Designing a minibinder against the UPF0102 protein IALB_0631

The starting design is a three-helix minibinder of 65 residues, set against the UPF0102 protein IALB_0631 from the FCB group. All structures and binding effects described here are computed predictions, not measurements.

Target sequence: MTNDKKENKKTFGSEGEEIAAKYLVEKGFEIIERNYFVGHGEIDMIATDPKDNYLVFVEVKTRNTMDFGDPAYAINKKKMTQLKKLAELYLAEKNIMEQDCRFDVITVLMIDSDNPIIEHFENAFM

Starting binder: MIRRQTASEREAAAREAALGLLEGIPEDEVSDDDLELVRRLVERYPDNETFQELRRRVERALRRR

Predicted complex (target, then binder):
């Protein structure tokens, strides 16, 4: 009865992640993993870019407002550092070697839920 | 951007990442997910003493709860 952890994870934020996943598939990306957990951390999506076969770690950010001064948006450096560590552990667990990787951010602005605005920032984490 | 790495460099990067993620966790916030992570690392790199020590620390923290 209280196995809500899996279902809650699918419910919270999942609409923005679904929109981002469809966007990537339409661009020809192959999605390898969704909601990959490493200890306390999570990688939202892991995909391959058909253009250069890069392995791409994707962070999805969903917003309901145009206000870019949100403090959560300003604190991305801690998330970026964490995501890099999670990616290193993913590569080690999968025994992936000699693979070029990058970090992308996809923002999904849902002011109009029928017409979300999607922005894709390649190499967002340097 | 994560560049290409040799097997030795991959193990060293995994060591640094695991230390960074796990050493910052207060003992009362250590979870079964952390235990699973360290057990997988020990399985992948059985001769790496850092992962063995991390596993022991996580196990001890969980027992104290």
């Amino acid at each position: 009865m209280t196995n809500d952890k899996k279902e809650n994870k699918k419910t919270f934020g999942s609409e923005g992640e679904e929109i981002a996943a469809k966007y990537l598939v339409e661009k020809g990306f192959e999605i390898i993993e969704r909601n990959y957990f490493v200890g306390h951390g999570e990688i939202d999506m892991i995909a391959t870019d058909p253009k250069d076969n890069y392995l791409v770690f994707v962070e999805v950010k969903t917003r309901n407002t145009m206000d870019f001064g949100d403090p959560a948006y300003a604190i991305n450096k801690k998330k970026m550092t964490q995501l890099k560590k999670l990616a290193e552990l993913y590569l080690a667990e999968k025994n992936i070697m000699e693979q070029d990787c990058r970090f992308d951010v996809i923002t999904v602005l849902m002011i109009d839920s029928d017409n979300p605005i999607i922005e894709h920032f390649e190499n967002a984490f340097m | 951007m994560i560049r290409r790495q040799t097997a030795s460099e991959r193990e060293a990067a995994a060591r640094e990442a695991a230390l960074g993620l796990l050493e910052g966790i207060p003992e009362d916030e250590v979870s079964d997910d952390d235990l699973e992570l360290v057990r997988r690392l020990v399985e992948r790199y059985p001769d790496n003493e850092t992962f063995q020590e991390l596993r022991r620390r996580v196990e001890r923290a969980l027992r104290r709860r």

Binder helix 1 lays A13, A17 and L21 along a target helix bearing K85, L86, E88 and L89. From binder helix 2, D33, D34 and L37 meet the target strand and loop at V38, G39 and H40, while R40 and R44 reach the target's A92, E93 and N95. The binder's N-terminal tail extends to target C101 and F103. Each design below changes binder residues in the template, meaning the best design so far, and is compared with it.

L21W, in helix 1, ranks far lower. The leucine rests against target K85, L86 and L89, whereas the tryptophan version has no reliable bound arrangement. The indole is probably too bulky for this spot on the target helix.

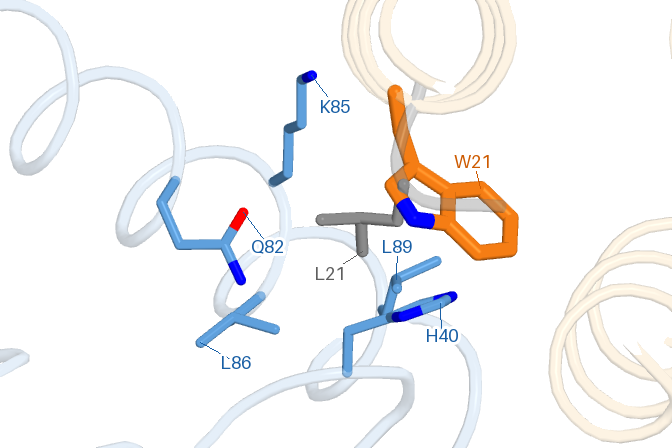
L21W beside target K85, L86 and L89, with the old side chain gray, the new one orange and target residues blue. Here and below, any dashes link polar atoms that lie close in one sampled model; the text goes by what most predictions agree on, which may be fewer bonds.

D34E/L37V/R40Q, in helix 2, greatly reduces predicted binding. In the template, D34 hydrogen-bonds to target H40, L37 covers target V38, G39 and L89, and R40 forms a salt bridge with target E93. With the acid lengthened, the hydrophobe shortened and the positive charge removed, the binder cannot be placed with confidence. Any of these could be responsible.

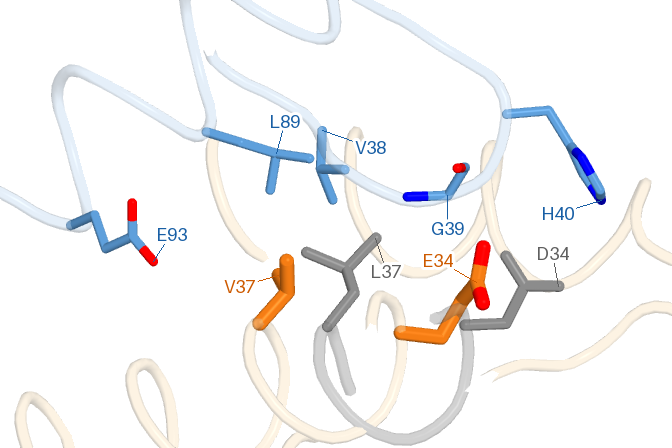
L37V and D34E with target V38, G39, H40, L89 and E93.

A17Q, in helix 1, is far inferior by the score. The alanine's methyl group fits against target K85 and L89, and glutamine yields no dependable complex. The helices likely approach too closely here for a long polar side chain.

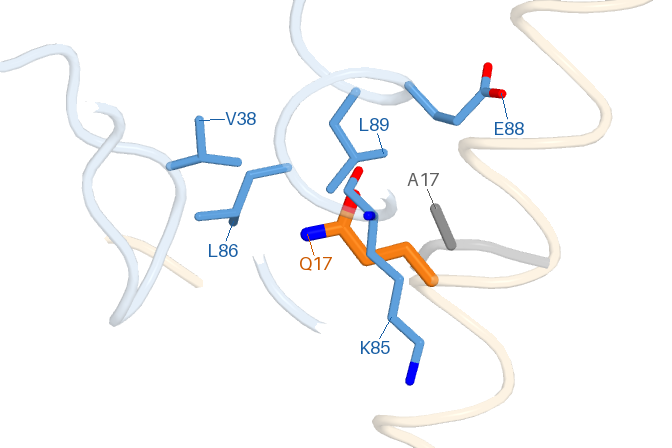
A17Q laid onto the template's pose, near target K85, E88 and L89.

A14W, a turn earlier, is predicted to be strongly deleterious. The alanine only grazes target L89 and A92, which might suggest room to fill, but with tryptophan the docking becomes uncertain. A large rigid ring may exceed the space available.

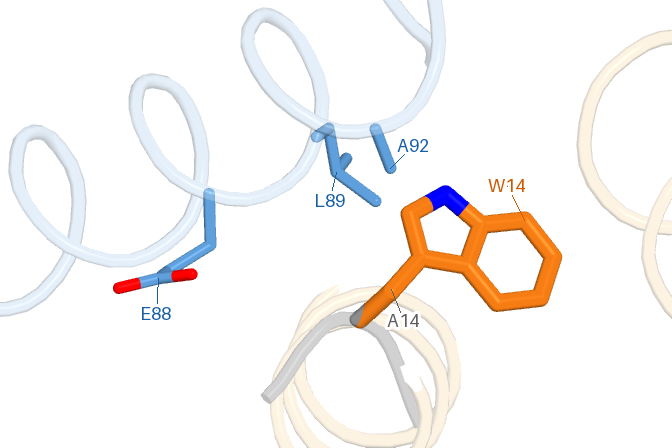
A14W with target E88, L89 and A92.

Q52R, in helix 3, ranks higher and becomes the template. Neither side chain keeps a contact with the target. Elsewhere, binder D34 gains contact with target G39 and a hydrogen bond to the target H40 backbone, while binder E29 loses its bond to H40 and binder L37 leaves target L89. Any benefit of the added positive charge appears indirect.

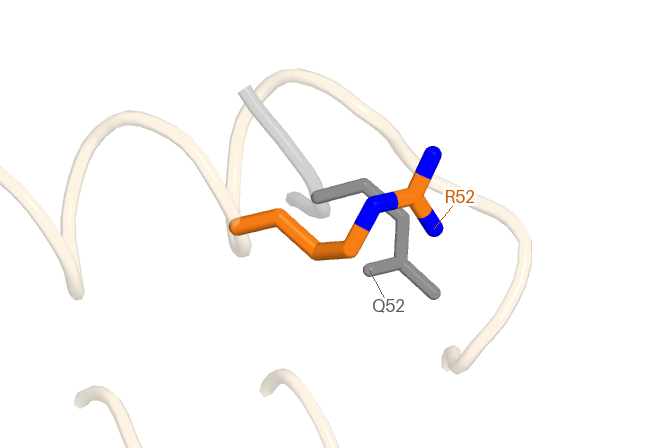
Q52R, with no target residue close enough to draw.

With R10Y/A13G/Y45V, predicted binding is sharply reduced. In helix 1 of the template, R10 lies against target A92 and M97 and hydrogen-bonds to the target I96 backbone, and A13 meets target E88. Binder loop residue Y45 skims target A92. The variant finds no convincing placement. Losing the arginine's bond or loosening the helix with glycine could each matter, but the effects cannot be separated.

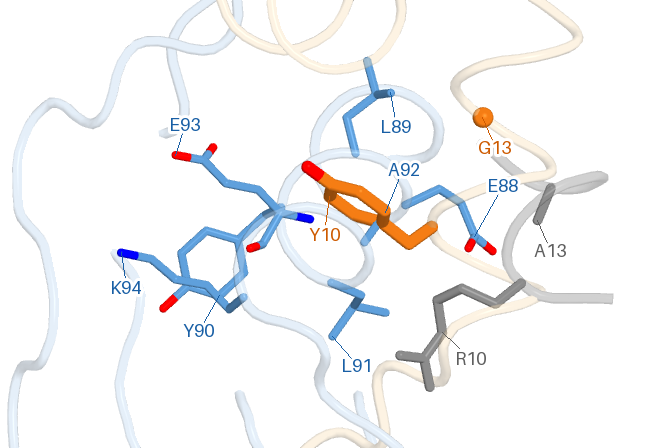
R10Y and A13G laid onto the template's pose, near target E88, L91 and A92.

I25G/E43K/A61R is superior by the score, and all three changes are carried forward. Glycine gives up the loop isoleucine's contact with target H40, while binder positions 43 in helix 2 and 61 in helix 3 have no lasting target contact before or after. The contacts do not explain the gain, though a freer loop or a more positive surface might.

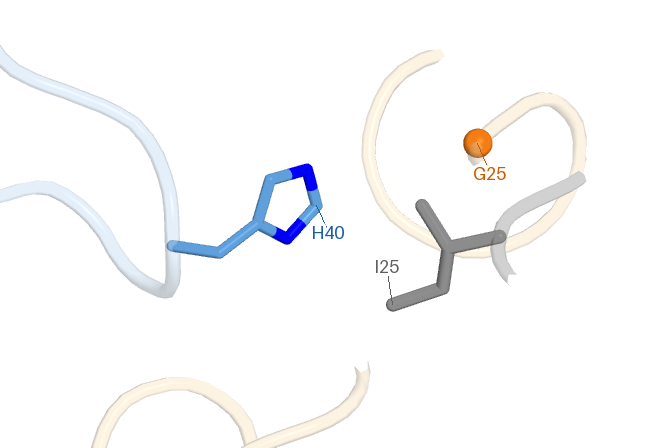
I25G beside target H40.

R15M, in helix 1, ranks far lower. The arginine has no stable partner on the target, yet methionine leaves the binding mode unresolved. Perhaps the charge supports the binder's own fold or its overall electrostatics.

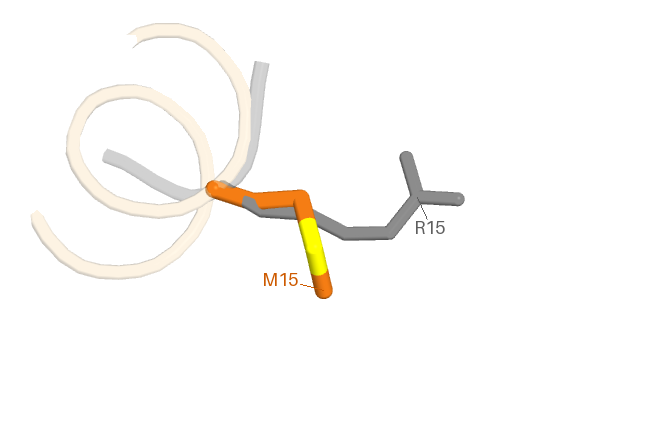
R15M laid onto the template's pose, with no target residue in drawing range.

T6R/L37A/R40E is predicted to be highly deleterious. Binder T6, in the tail, brushes target M97, while in helix 2, L37 covers target V38 and G39 and R40 pairs with target E93. No trustworthy complex emerges for the variant. Lost hydrophobic contact and an acid facing E93 are both plausible causes.

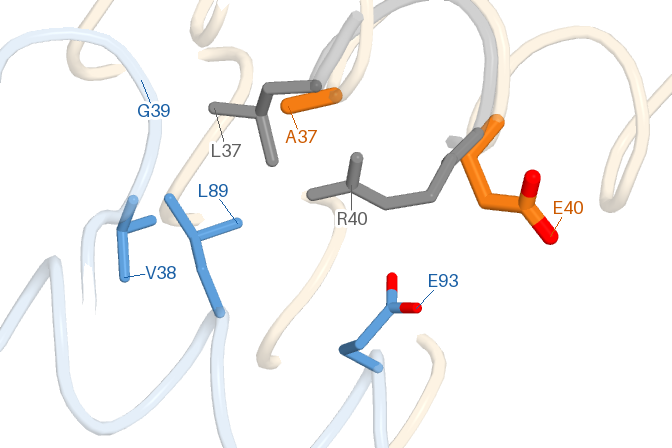
L37A and R40E laid onto the template's pose, near target V38, G39, L89 and E93.

R61A, in helix 3, is far inferior by the score. Although the arginine holds no target residue, restoring the original alanine makes the docking unreliable. This isolates one member of the earlier triple change and shows that R61 matters in this template, for reasons the contacts do not reveal.

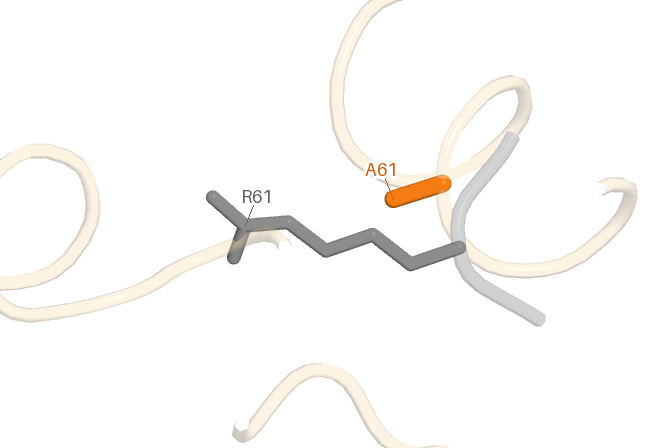
R61A, with no target residue near enough to show.

L19M, in helix 1, greatly reduces predicted binding. The leucine makes no persistent target contact, and the methionine version has no well-defined position on the target. Even this mild substitution may disturb the binder's internal packing.

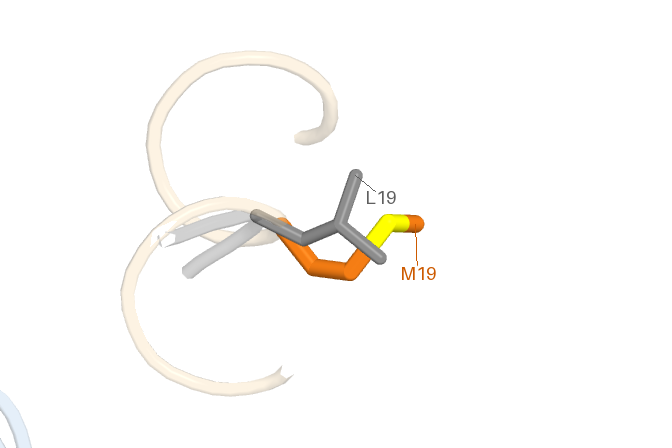
L19M laid onto the template's pose, with no target residue close enough to draw.

A7W, early in helix 1, ranks far lower. The alanine lightly touches target M97. An aromatic ring can pair well with methionine, but here it gives no credible complex, possibly for lack of room.

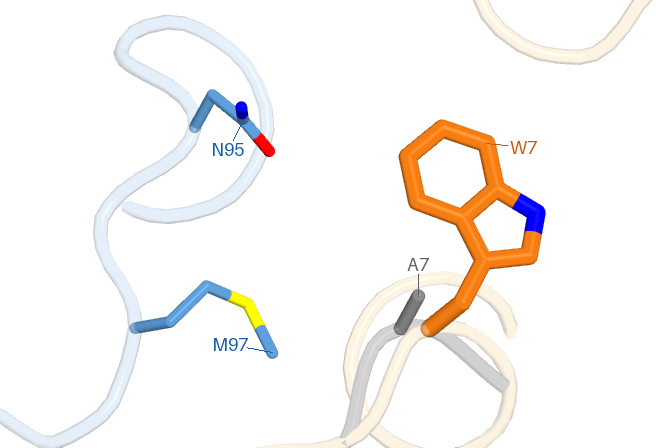
A7W laid onto the template's pose, near target N95 and M97.

A7Y is also predicted to be strongly deleterious. The light touch on target M97 again gives way to an uncertain placement. Tyrosine is smaller and more polar than tryptophan, so the shared result suggests that aromatic bulk itself is unwelcome.

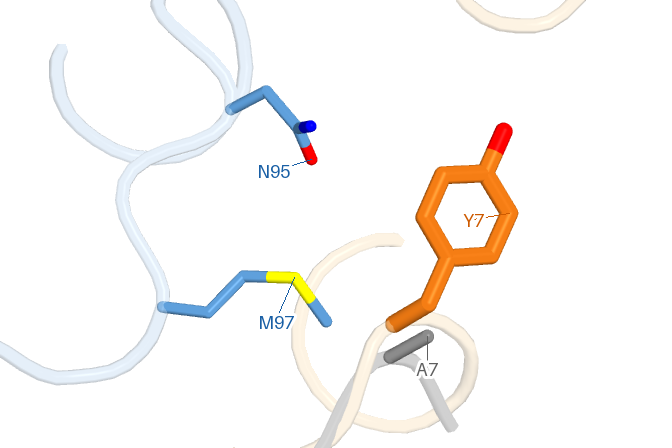
A7Y with target N95 and M97.

For D34H, in helix 2, predicted binding is much reduced. The aspartate nestles against target G39 and H40 and hydrogen-bonds to both the backbone and side chain of H40. The variant cannot be docked reliably, probably because an imidazole cannot reproduce the bonds of a compact carboxylate.

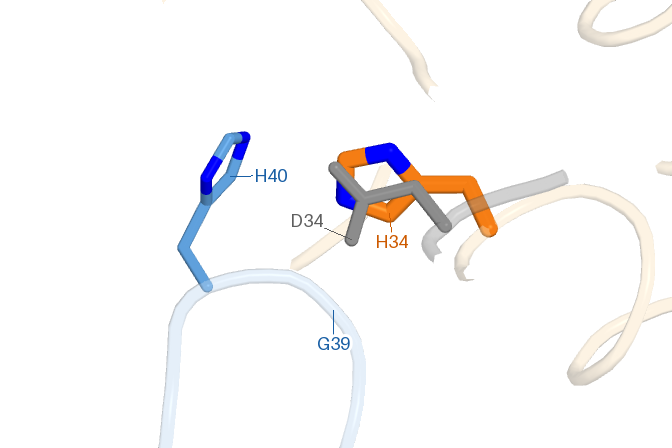
D34H with target G39 and H40.

D33H, one position earlier, improves predicted binding and joins the template. The aspartate simply leans on target G39. Histidine lies against target Y36 and E93 and hydrogen-bonds to E93 and the target F37 backbone. A ring that both packs and donates hydrogen bonds seems well suited to bridging the strand and the acidic end of the helix. The binder also shifts: its L22 and D34 gain target V38 and its L21 gains target K85, while its R10 lets go of target L91, A92 and I96.

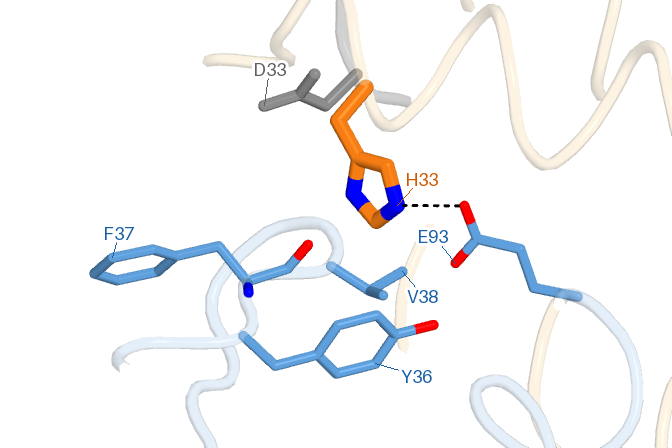
D33H with target Y36, F37, V38 and E93, the old binder laid onto the new pose.

I2N, in the tail, is predicted to be neutral and is not kept. By now the isoleucine has no regular target contact, and asparagine only skirts target Y54, D100 and C101. This position appears to contribute little in the present arrangement.

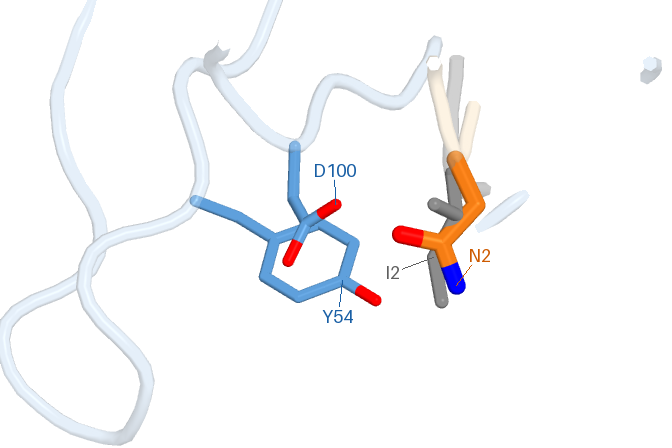
I2N with target Y54 and D100.

A14M, in helix 1, ranks lower. Where alanine just reaches target L89 and A92, methionine presses on target E88 and A92, and the binder's G20 backbone gains a hydrogen bond to target H40. Binder E36 also moves away from the like-charged target E93. However, binder A13 loses target E88 and binder R44 loses its packing against target N95. Together with A14W, this suggests that bulk here unsettles the surrounding fit.

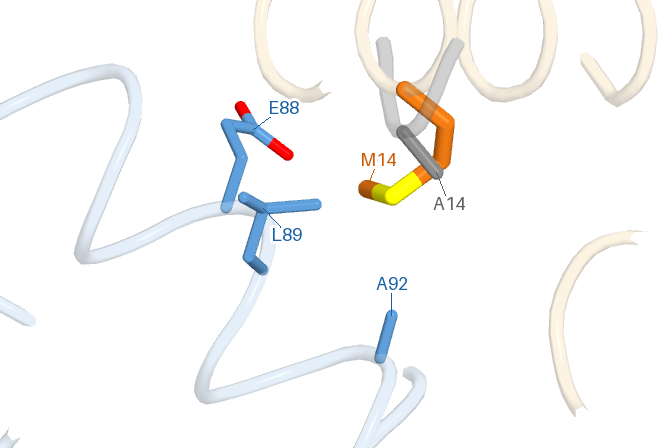
A14M with target E88, L89 and A92.

L37A alone, in helix 2, is far inferior by the score. Leucine spans target V38, L89 and E93, but alanine retains only V38, and binder H33 loses its hold on target Y36 and E93. New contacts from binder I2 to target F103, and from binder R10 to target E88 and L91, do not compensate. The leucine likely both fills the space between target strand and helix and keeps H33 in position.

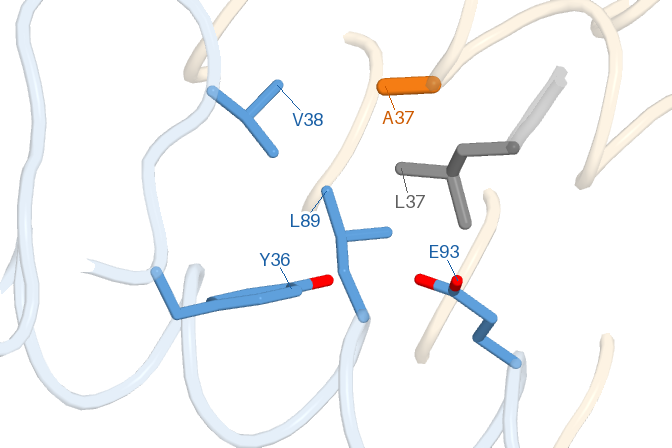
L37A with target Y36, V38, L89 and E93.

The best design overall carries I25G/D33H/E43K/Q52R/A61R. It ranks far higher than the start, and its interface is predicted with confidence.

Final binder: MIRRQTASEREAAAREAALGLLEGGPEDEVSDHDLELVRRLVKRYPDNETFRELRRRVERRLRRR

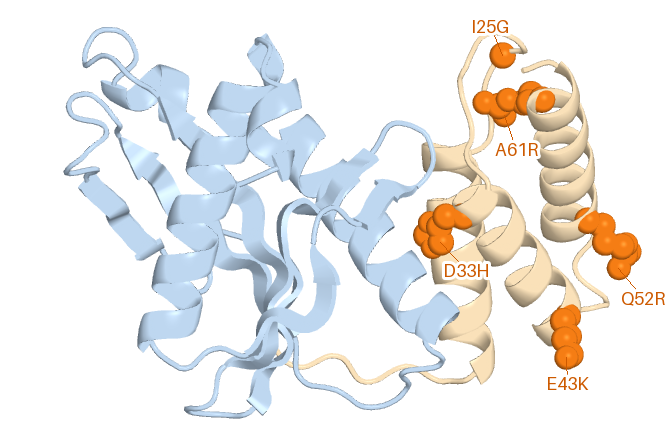
The whole final complex, with the target pale blue, the binder pale orange and side chains that differ from the start as orange spheres.

The predictions favor a binder that covers the hydrophobic patch at target V38, L86 and L89 with leucines at 21, 22 and 37, and keeps alanines at 13, 14 and 17, close to the target helix. Around that patch they favor hydrogen-bonding side chains: histidine at 33 for target Y36, F37 and E93, aspartate at 34 for the target's G39 loop, and arginines at 40 and 44 for the backbone of target E93 and A92. The case for binder positions 13, 22, 40 and 44 rests mainly on modelled contacts, since none is changed alone.

Away from the interface, the predictions favor keeping binder R15, L19, R52 and R61. They disfavor aromatic bulk at binder positions 7, 14 and 21, longer side chains at 14 and 17, histidine at 34, and trimming the leucine at 37.